The target is a bacterial PIN domain-containing protein. Its binding site is a mostly helical surface where exposed hydrophobic side chains lie among polar and charged ones.

Target sequence: MGEKTKVVIDTNVIVSAFGWGGKPADVIRLITSGKILNFTSSEMFTELKKVVGYPRLAFSETSQAEIMEIIFNASSIVDIHESVNIIDDDAEDNKILECAISAGAEFVISGDKHLLTLKSFEGIKIVTPEDFIETWSLKK

The starting design is an 86-residue minibinder: MPNLSVVEIAKAVQQSARAGNARDLAAYLERLEEKARRSRQREEAQALARELKRHAGDSEYLKSEENLQRFNRILFRLYMILDADQ

A model of the two together, with the target as the first chain:
């Protein structure tokens, strides 16, 4: 029984995918094609809506709605019932890790140096989009 | 009963529709319709909710992948309206 790879992706990876492309966009294509399973939470989805609306990013209202629809359709929402003992100095990073634990994710995909310094957490690997795509390509 | 957010209810509708779970689908759509009746954009929200309920009541409609995708587009439009009310 081969289960698909479960991931949680950082909001900034989504923004990079739609704003600039590159390896972040390759990750999104794996999610939208159903080759990997993306998980999010109500709080992370709400944050994405706020971030894509930031004026400095210059996404049109149409693009903002399109990004949200793509992620809505391509992701599962997990219910975060309990906080784990990872709540400390960084509430935003803790939300990502809590989602990843609740989903049973294999990877957290992020460009955030704070998260990347951990390298792994409770068996969950924390990687850049570039490293994830390289790992995925080798599994062909 | 858990207090589900608008996005959680919308995803439950989507999942129930794909799974062919008519009872759950009807229950979650009723929750969206209740929110639609109180929406700042009530007329459009109610029209979208009625359209979703009409399709949900047709047991053959949601078996087509094309129709399920259309259902999901209507659902997301309703979600956006209801989320903006918060």
């Amino acid at each position: 029984m081969g289960e698909k790879t479960k991931v949680v992706i950082d909001t900034n990876v989504i923004v990079s995918a739609f704003g600039w492309g590159g390896k972040p966009a390759d990750v999104i294509r794996l999610i939208t094609s159903g080759k990997i399973l993306n998980f999010t939470s109500s709080e992370m989805f709400t944050e994405l809506k706020k971030v894509v609306g930031y004026p400095r990013l210059a996404f049109s209202e149409t693009s903002q709605a399109e990004i949200m629809e793509i992620i809505f359709n391509a992701s599962s929402i997990v219910d975060i019932h309990e906080s784990v003992n990872i709540i400390d100095d960084d509430a935003e990073d803790n939300k990502i890790l809590e989602c990843a634990i609740s989903a049973g994710a294999e990877f957290v995909i992020s460009g955030d140096k704070h998260l990347l310094t951990l390298k792994s957490f409770e068996g969950i690997k924390i990687v850049t989009p570039e490293d994830f795509i390289e790992t995925w390509s080798l599994k062909k | 009963m858990p207090n589900l957010s608008v996005v959680e209810i919308a995803k439950a509708v989507q999942q129930s529709a794909r799974a062919g779970n008519a009872r759950d689908l009807a229950a979650y759509l009723e929750r969206l319709e209740e929110k639609a009746r109180r929406s700042r954009q009530r007329e459009e929200a109610q029209a979208l909710a009625r359209e979703l309920k009409r399709h949900a009541g047709d047991s053959e409609y949601l078996k087509s992948e094309e129709n399920l995708q259309r259902f999901n587009r209507i659902l997301f439009r309703l979600y956006m309206i209801l989320d903006a009310d918060q």

The site comprises target residues S42, F45, K49, A65, M68, E69, F72 and N73 in helices, I77 in a strand, and S41, S75 and D79 in loops. The binder meets it mainly with helices 1 and 4. All structures and effects on binding are computed, not measured.

The first variant carries E8A and A10E in helix 1. Binder E8 lies against target I77, near the like charge of D79, and A10 rests on target F72. This is probably a much worse binder. No reliable pose emerges, perhaps because a carboxylate is unwelcome beside an aromatic face, though either mutation could be responsible.

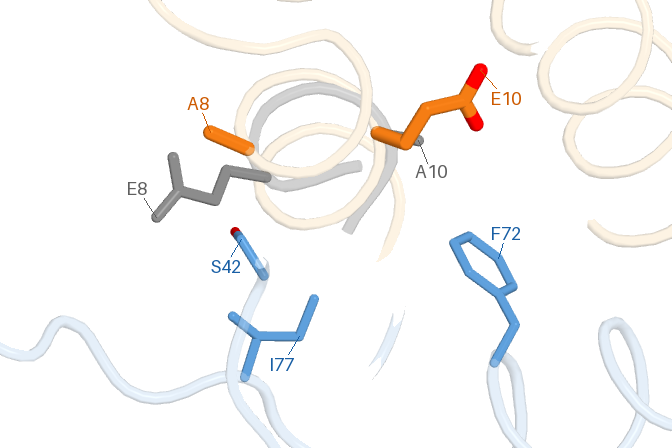
E8A and A10E laid onto the earlier pose by target S42, F72 and I77, with old side chains gray, new ones orange and target residues blue. The close-ups each come from a single predicted structure, whose polar contacts are dashed; a bond that most other predictions lack is treated as absent in the text.

P2R and S5T alter the binder's N-terminal loop, where P2 has no steady contact and S5 hydrogen-bonds to target S42. The pair renders the binder more potent in the prediction. R2 forms a salt bridge with target D79, while T5 keeps the hydrogen bond and adds packing against S42. Either gain could help, and both mutations are carried forward.

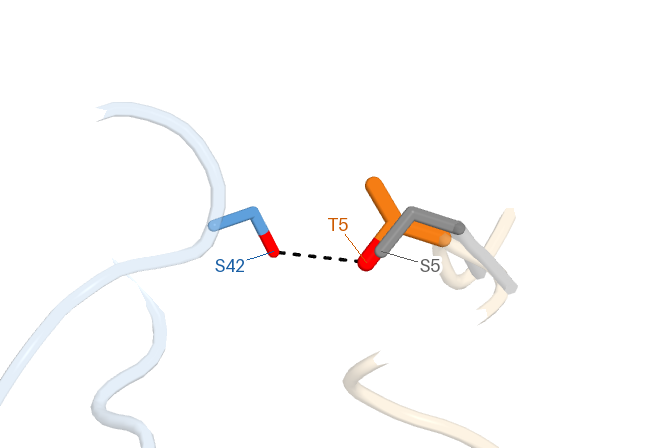
S5T beside target S42.

The next variant combines T5P, Q14A and N72L. Binder T5 hydrogen-bonds to target S42 and Q14 to target N73, which binder N72 only grazes. The predicted consequence is greatly weakened binding. The complex cannot be placed with confidence, plausibly because proline and alanine lack the side-chain groups for those bonds.

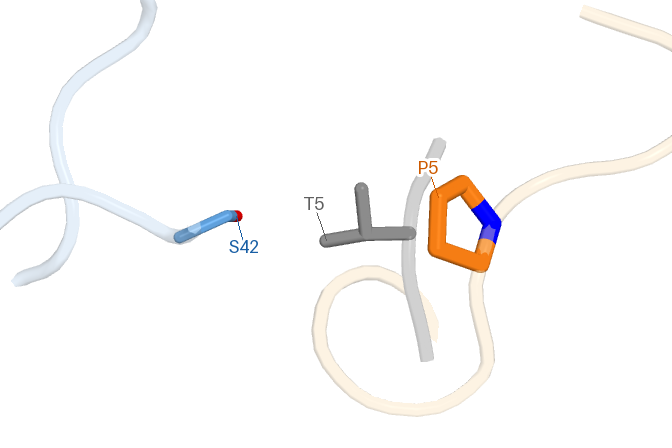
T5P beside target S42.

A10E, K11M and A84F follow. Binder A10 touches target F72, and A84 brushes K49; binder K11 lies against target F72 and I77 and hydrogen-bonds to the backbone of F72 and S75. Compared with the best design so far, the variant is expected to bind far more loosely. Its pose is uncertain. Methionine cannot replace lysine's hydrogen bonds, and A10E again comes under suspicion.

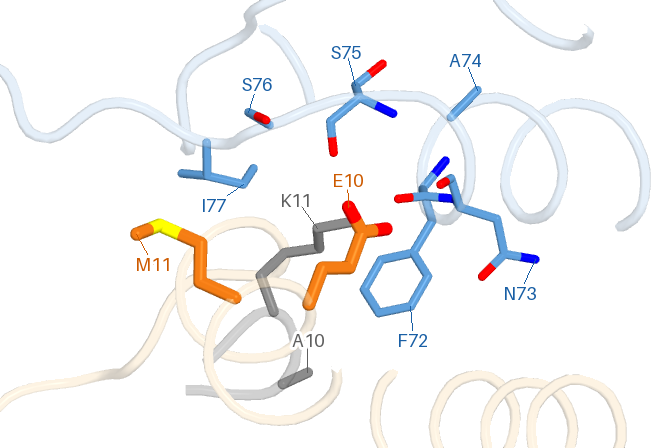
K11M and A10E laid onto the earlier pose, beside target F72, S75 and I77.

N72S shortens a helix 4 residue that only skims target N73. Predicted binding improves. Serine makes equally little contact, so the interface offers no explanation, but the mutation is kept.

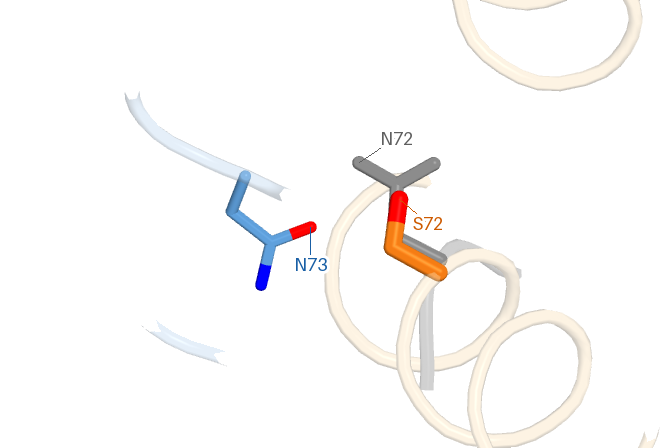
N72S beside target N73.

T5V, E8Q and F76V come together. Binder T5 and, in the current model, E8 hydrogen-bond to target S42, while binder F76 packs against target M68, E69 and F72. Placed in the best design so far, they shift predicted binding very unfavorably. V5 scarcely reaches S42, Q8 bonds to target D79 instead, and V76 keeps phenylalanine's neighbors. Losing the bonds to S42 and the broad ring may outweigh new contacts elsewhere.

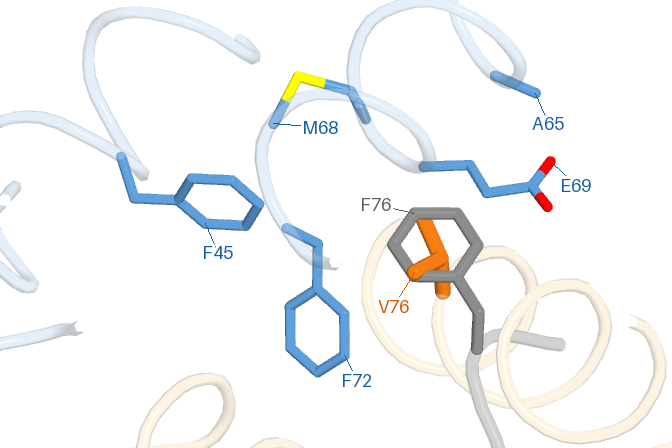
F76V beside target M68, E69 and F72.

V7T and A84L change binder V7, nestled among target S42, F45, F72 and I77, and binder A84, at the fringe of target K49. The result is probably a far poorer binder. No dependable pose is found. Threonine has valine's shape but brings a hydroxyl into a hydrophobic patch, a likely cost, although A84L may contribute.

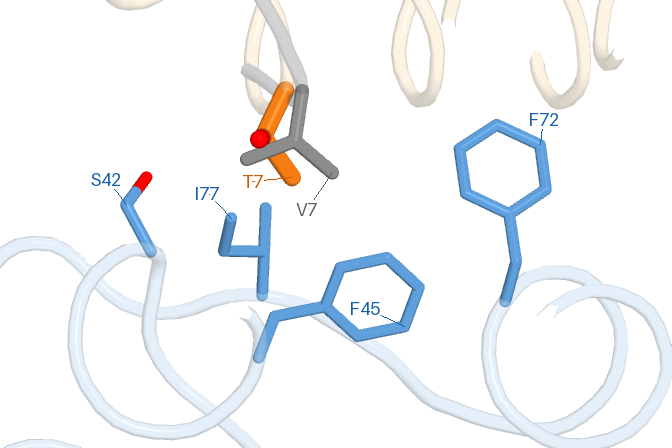
V7T among target S42, F45, F72 and I77.

V7L alone enlarges the binder side chain in that same patch. It renders the binder less potent, according to the model. Leucine touches the same residues, but binder E8 loses its hydrogen bond to target S42, suggesting that the extra bulk disturbs its neighbor.

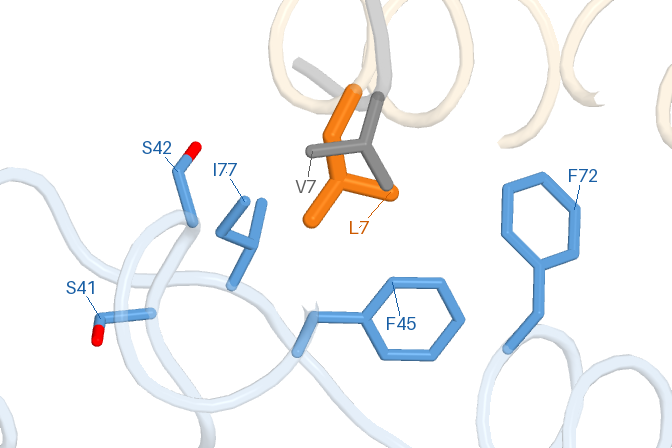
V7L among target S42, F45, F72 and I77.

Another variant joins E8K, Y79F and A84V. Binder E8 bonds to target S42 near D79, binder Y79 lies on target F45, and A84 grazes target K49. The computed consequence is severely weakened binding. Lysine might seem suited to the nearby aspartate, but without a trustworthy pose the cause cannot be traced.

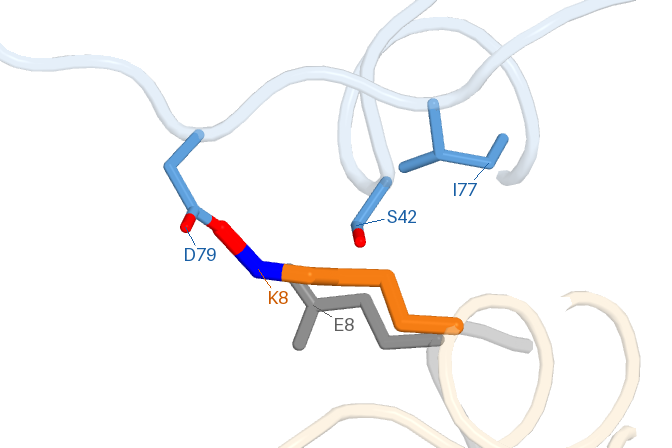
E8K beside target S42, I77 and D79.

T5Q and F76M replace the binder's threonine at target S42 and its ring against target M68, E69 and F72. They produce much looser modelled binding than the best design so far. Q5 retains threonine's contacts, M76 trades target M68 for F45, and binder E8 loses its bond to S42. Despite gains elsewhere, flexible side chains may hold this surface less well.

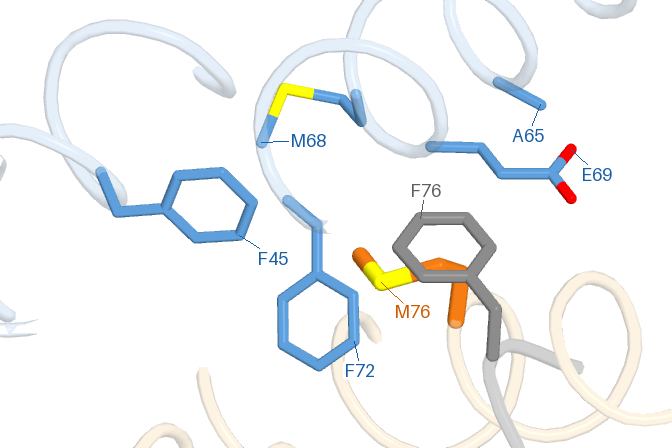
F76M beside target F45, M68, E69 and F72.

V7A and K11D alter the binder's valine in the hydrophobic patch and its lysine bonded to the backbone of target F72 and S75. Predicted binding deteriorates. A7 loses target F45 and F72, D11 turns to target S76 and the I77 backbone, and E8 releases S42. Binder Q14 and R18 pick up backbone hydrogen bonds, but these apparently cannot make up for the lost packing.

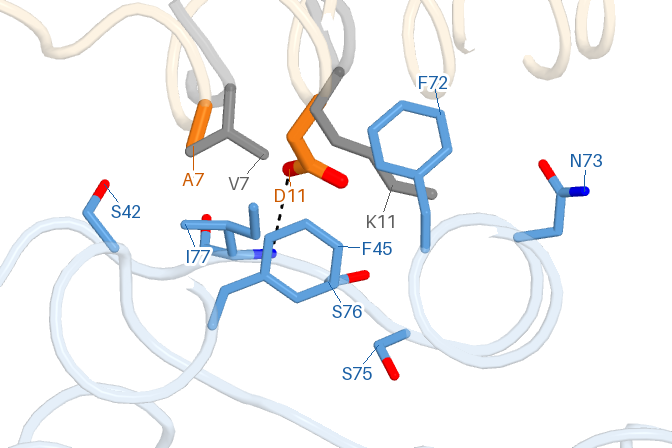
K11D and V7A beside target F45, F72, S76 and I77.

V7L is next combined with E8M and R73H. Binder V7 fills the hydrophobic patch, E8 bonds to target S42 near the like-charged D79, and binder R73 hardly meets target E69. Together they shift computed binding favorably. L7 packs against target F45, F72 and I77, M8 against I77 and D79, and binder H73 hydrogen-bonds to E69. Since V7L alone was unfavorable, the gain presumably depends on its partners: methionine removes a charge repulsion and leaves no E8 bond for leucine to disturb. All three are carried forward.

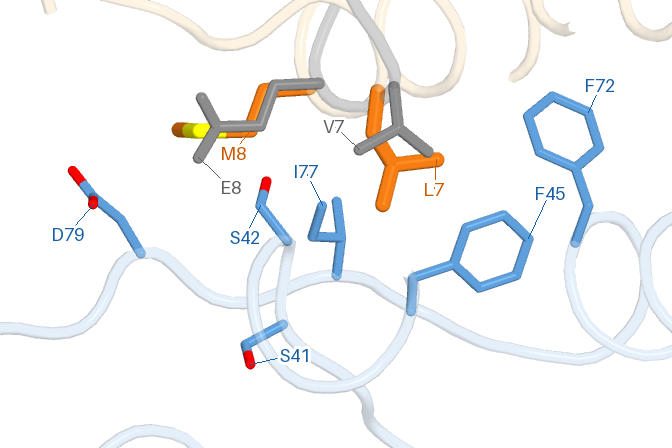
V7L and E8M beside target F45, F72, I77 and D79.

Q14L and F76I replace the binder's hydrogen-bond partner for target N73 and its ring on target M68, E69 and F72. This is probably a much weaker binder. L14 packs on target F72 but cannot bond to N73, and I76 additionally reaches F45, while binder M8 leaves target I77. The added contacts seem a poor exchange for those lost.

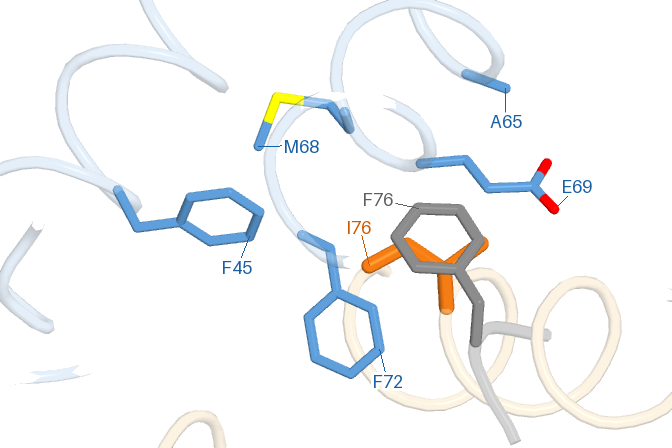
F76I beside target F45, M68, E69 and F72.

S72D puts a charge where binder S72 lightly touches target N73. It renders the binder neither more nor less potent in the prediction. Aspartate stays just as peripheral, which may explain the tolerance, and serine is retained.

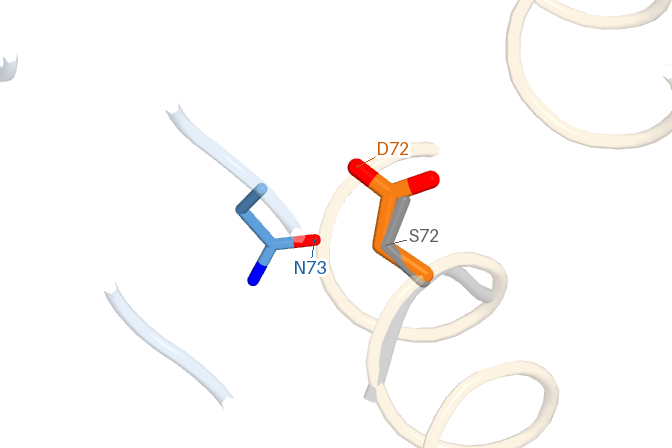
S72D beside target N73.

L7V, F76I and D83A affect binder L7 in the hydrophobic patch, F76 against target M68, E69 and F72, and D83, which forms a salt bridge with target K49. The expected consequence is weakened binding. V7 gains target S42 but loses I77, as M8 also does; I76 loses M68, and A83 merely packs against K49. Thinner packing and the missing charge pair could both matter.

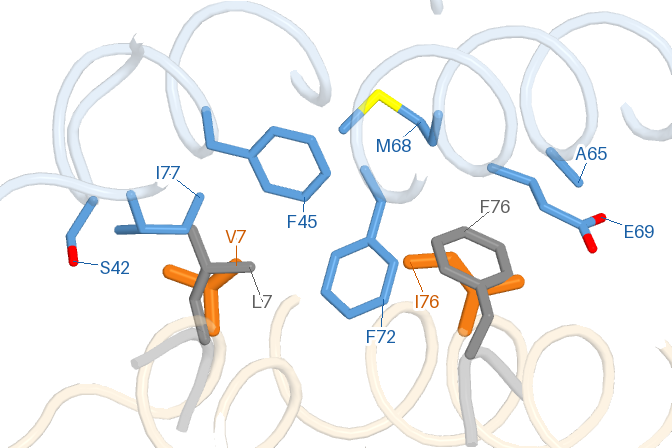
L7V and F76I beside target F45, M68, F72 and I77.

K11Q and F76W change the binder's lysine along the backbone of target F72 and S75 and its phenylalanine on target M68, E69 and F72. Against the best design so far, they produce far looser predicted binding. Both keep the old contacts, Q11 adding a bond to the target I77 backbone and W76 reaching F45. However, binder T5 leaves target S42 and M8 leaves I77, so local gains may come at the price of the overall fit.

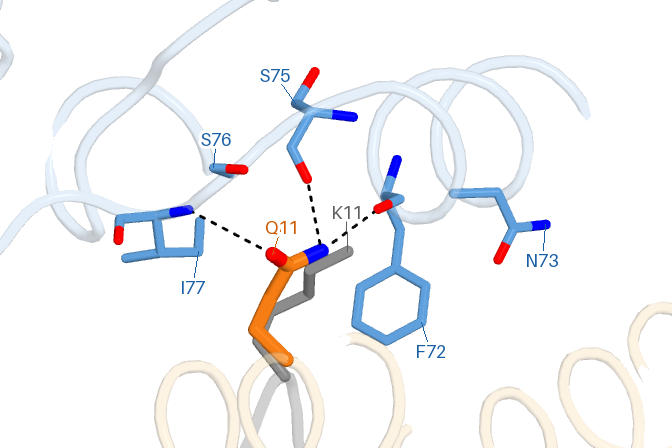
K11Q beside target F72, S75 and I77.

The best design overall carries P2R, S5T, V7L, E8M, N72S and R73H. It is predicted to bind far better than the starting design, and its interface is modelled with confidence.

Final sequence: MRNLTVLMIAKAVQQSARAGNARDLAAYLERLEEKARRSRQREEAQALARELKRHAGDSEYLKSEENLQRFSHILFRLYMILDADQ

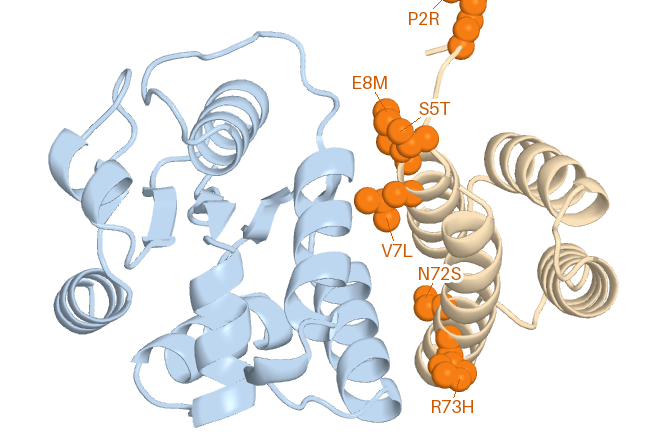
The final complex, with the target pale blue, the binder pale orange and side chains that differ from the start as orange spheres.

The predictions favor a binder that covers target F45, M68, F72 and I77 with well-fitted hydrophobic side chains: L7 together with M8, a small A10, and L75, F76 and Y79 from helix 4. Around this core they favor polar partners, with binder T5 at target S42, K11 along the backbone of target F72 and S75, Q14 at target N73, H73 at target E69 and D83 at target K49. The salt bridge from binder R2 is not among the final contacts, so its role is uncertain.

The predictions argue against a polar or very small residue at binder position 7, glutamate at 10, and replacing K11, Q14, F76 or A84. These changes were all tested alongside others, so each is a caution rather than an isolated effect. Extra contacts alone do not make a better predicted binder, particularly when the hold on target S42 or I77 slips.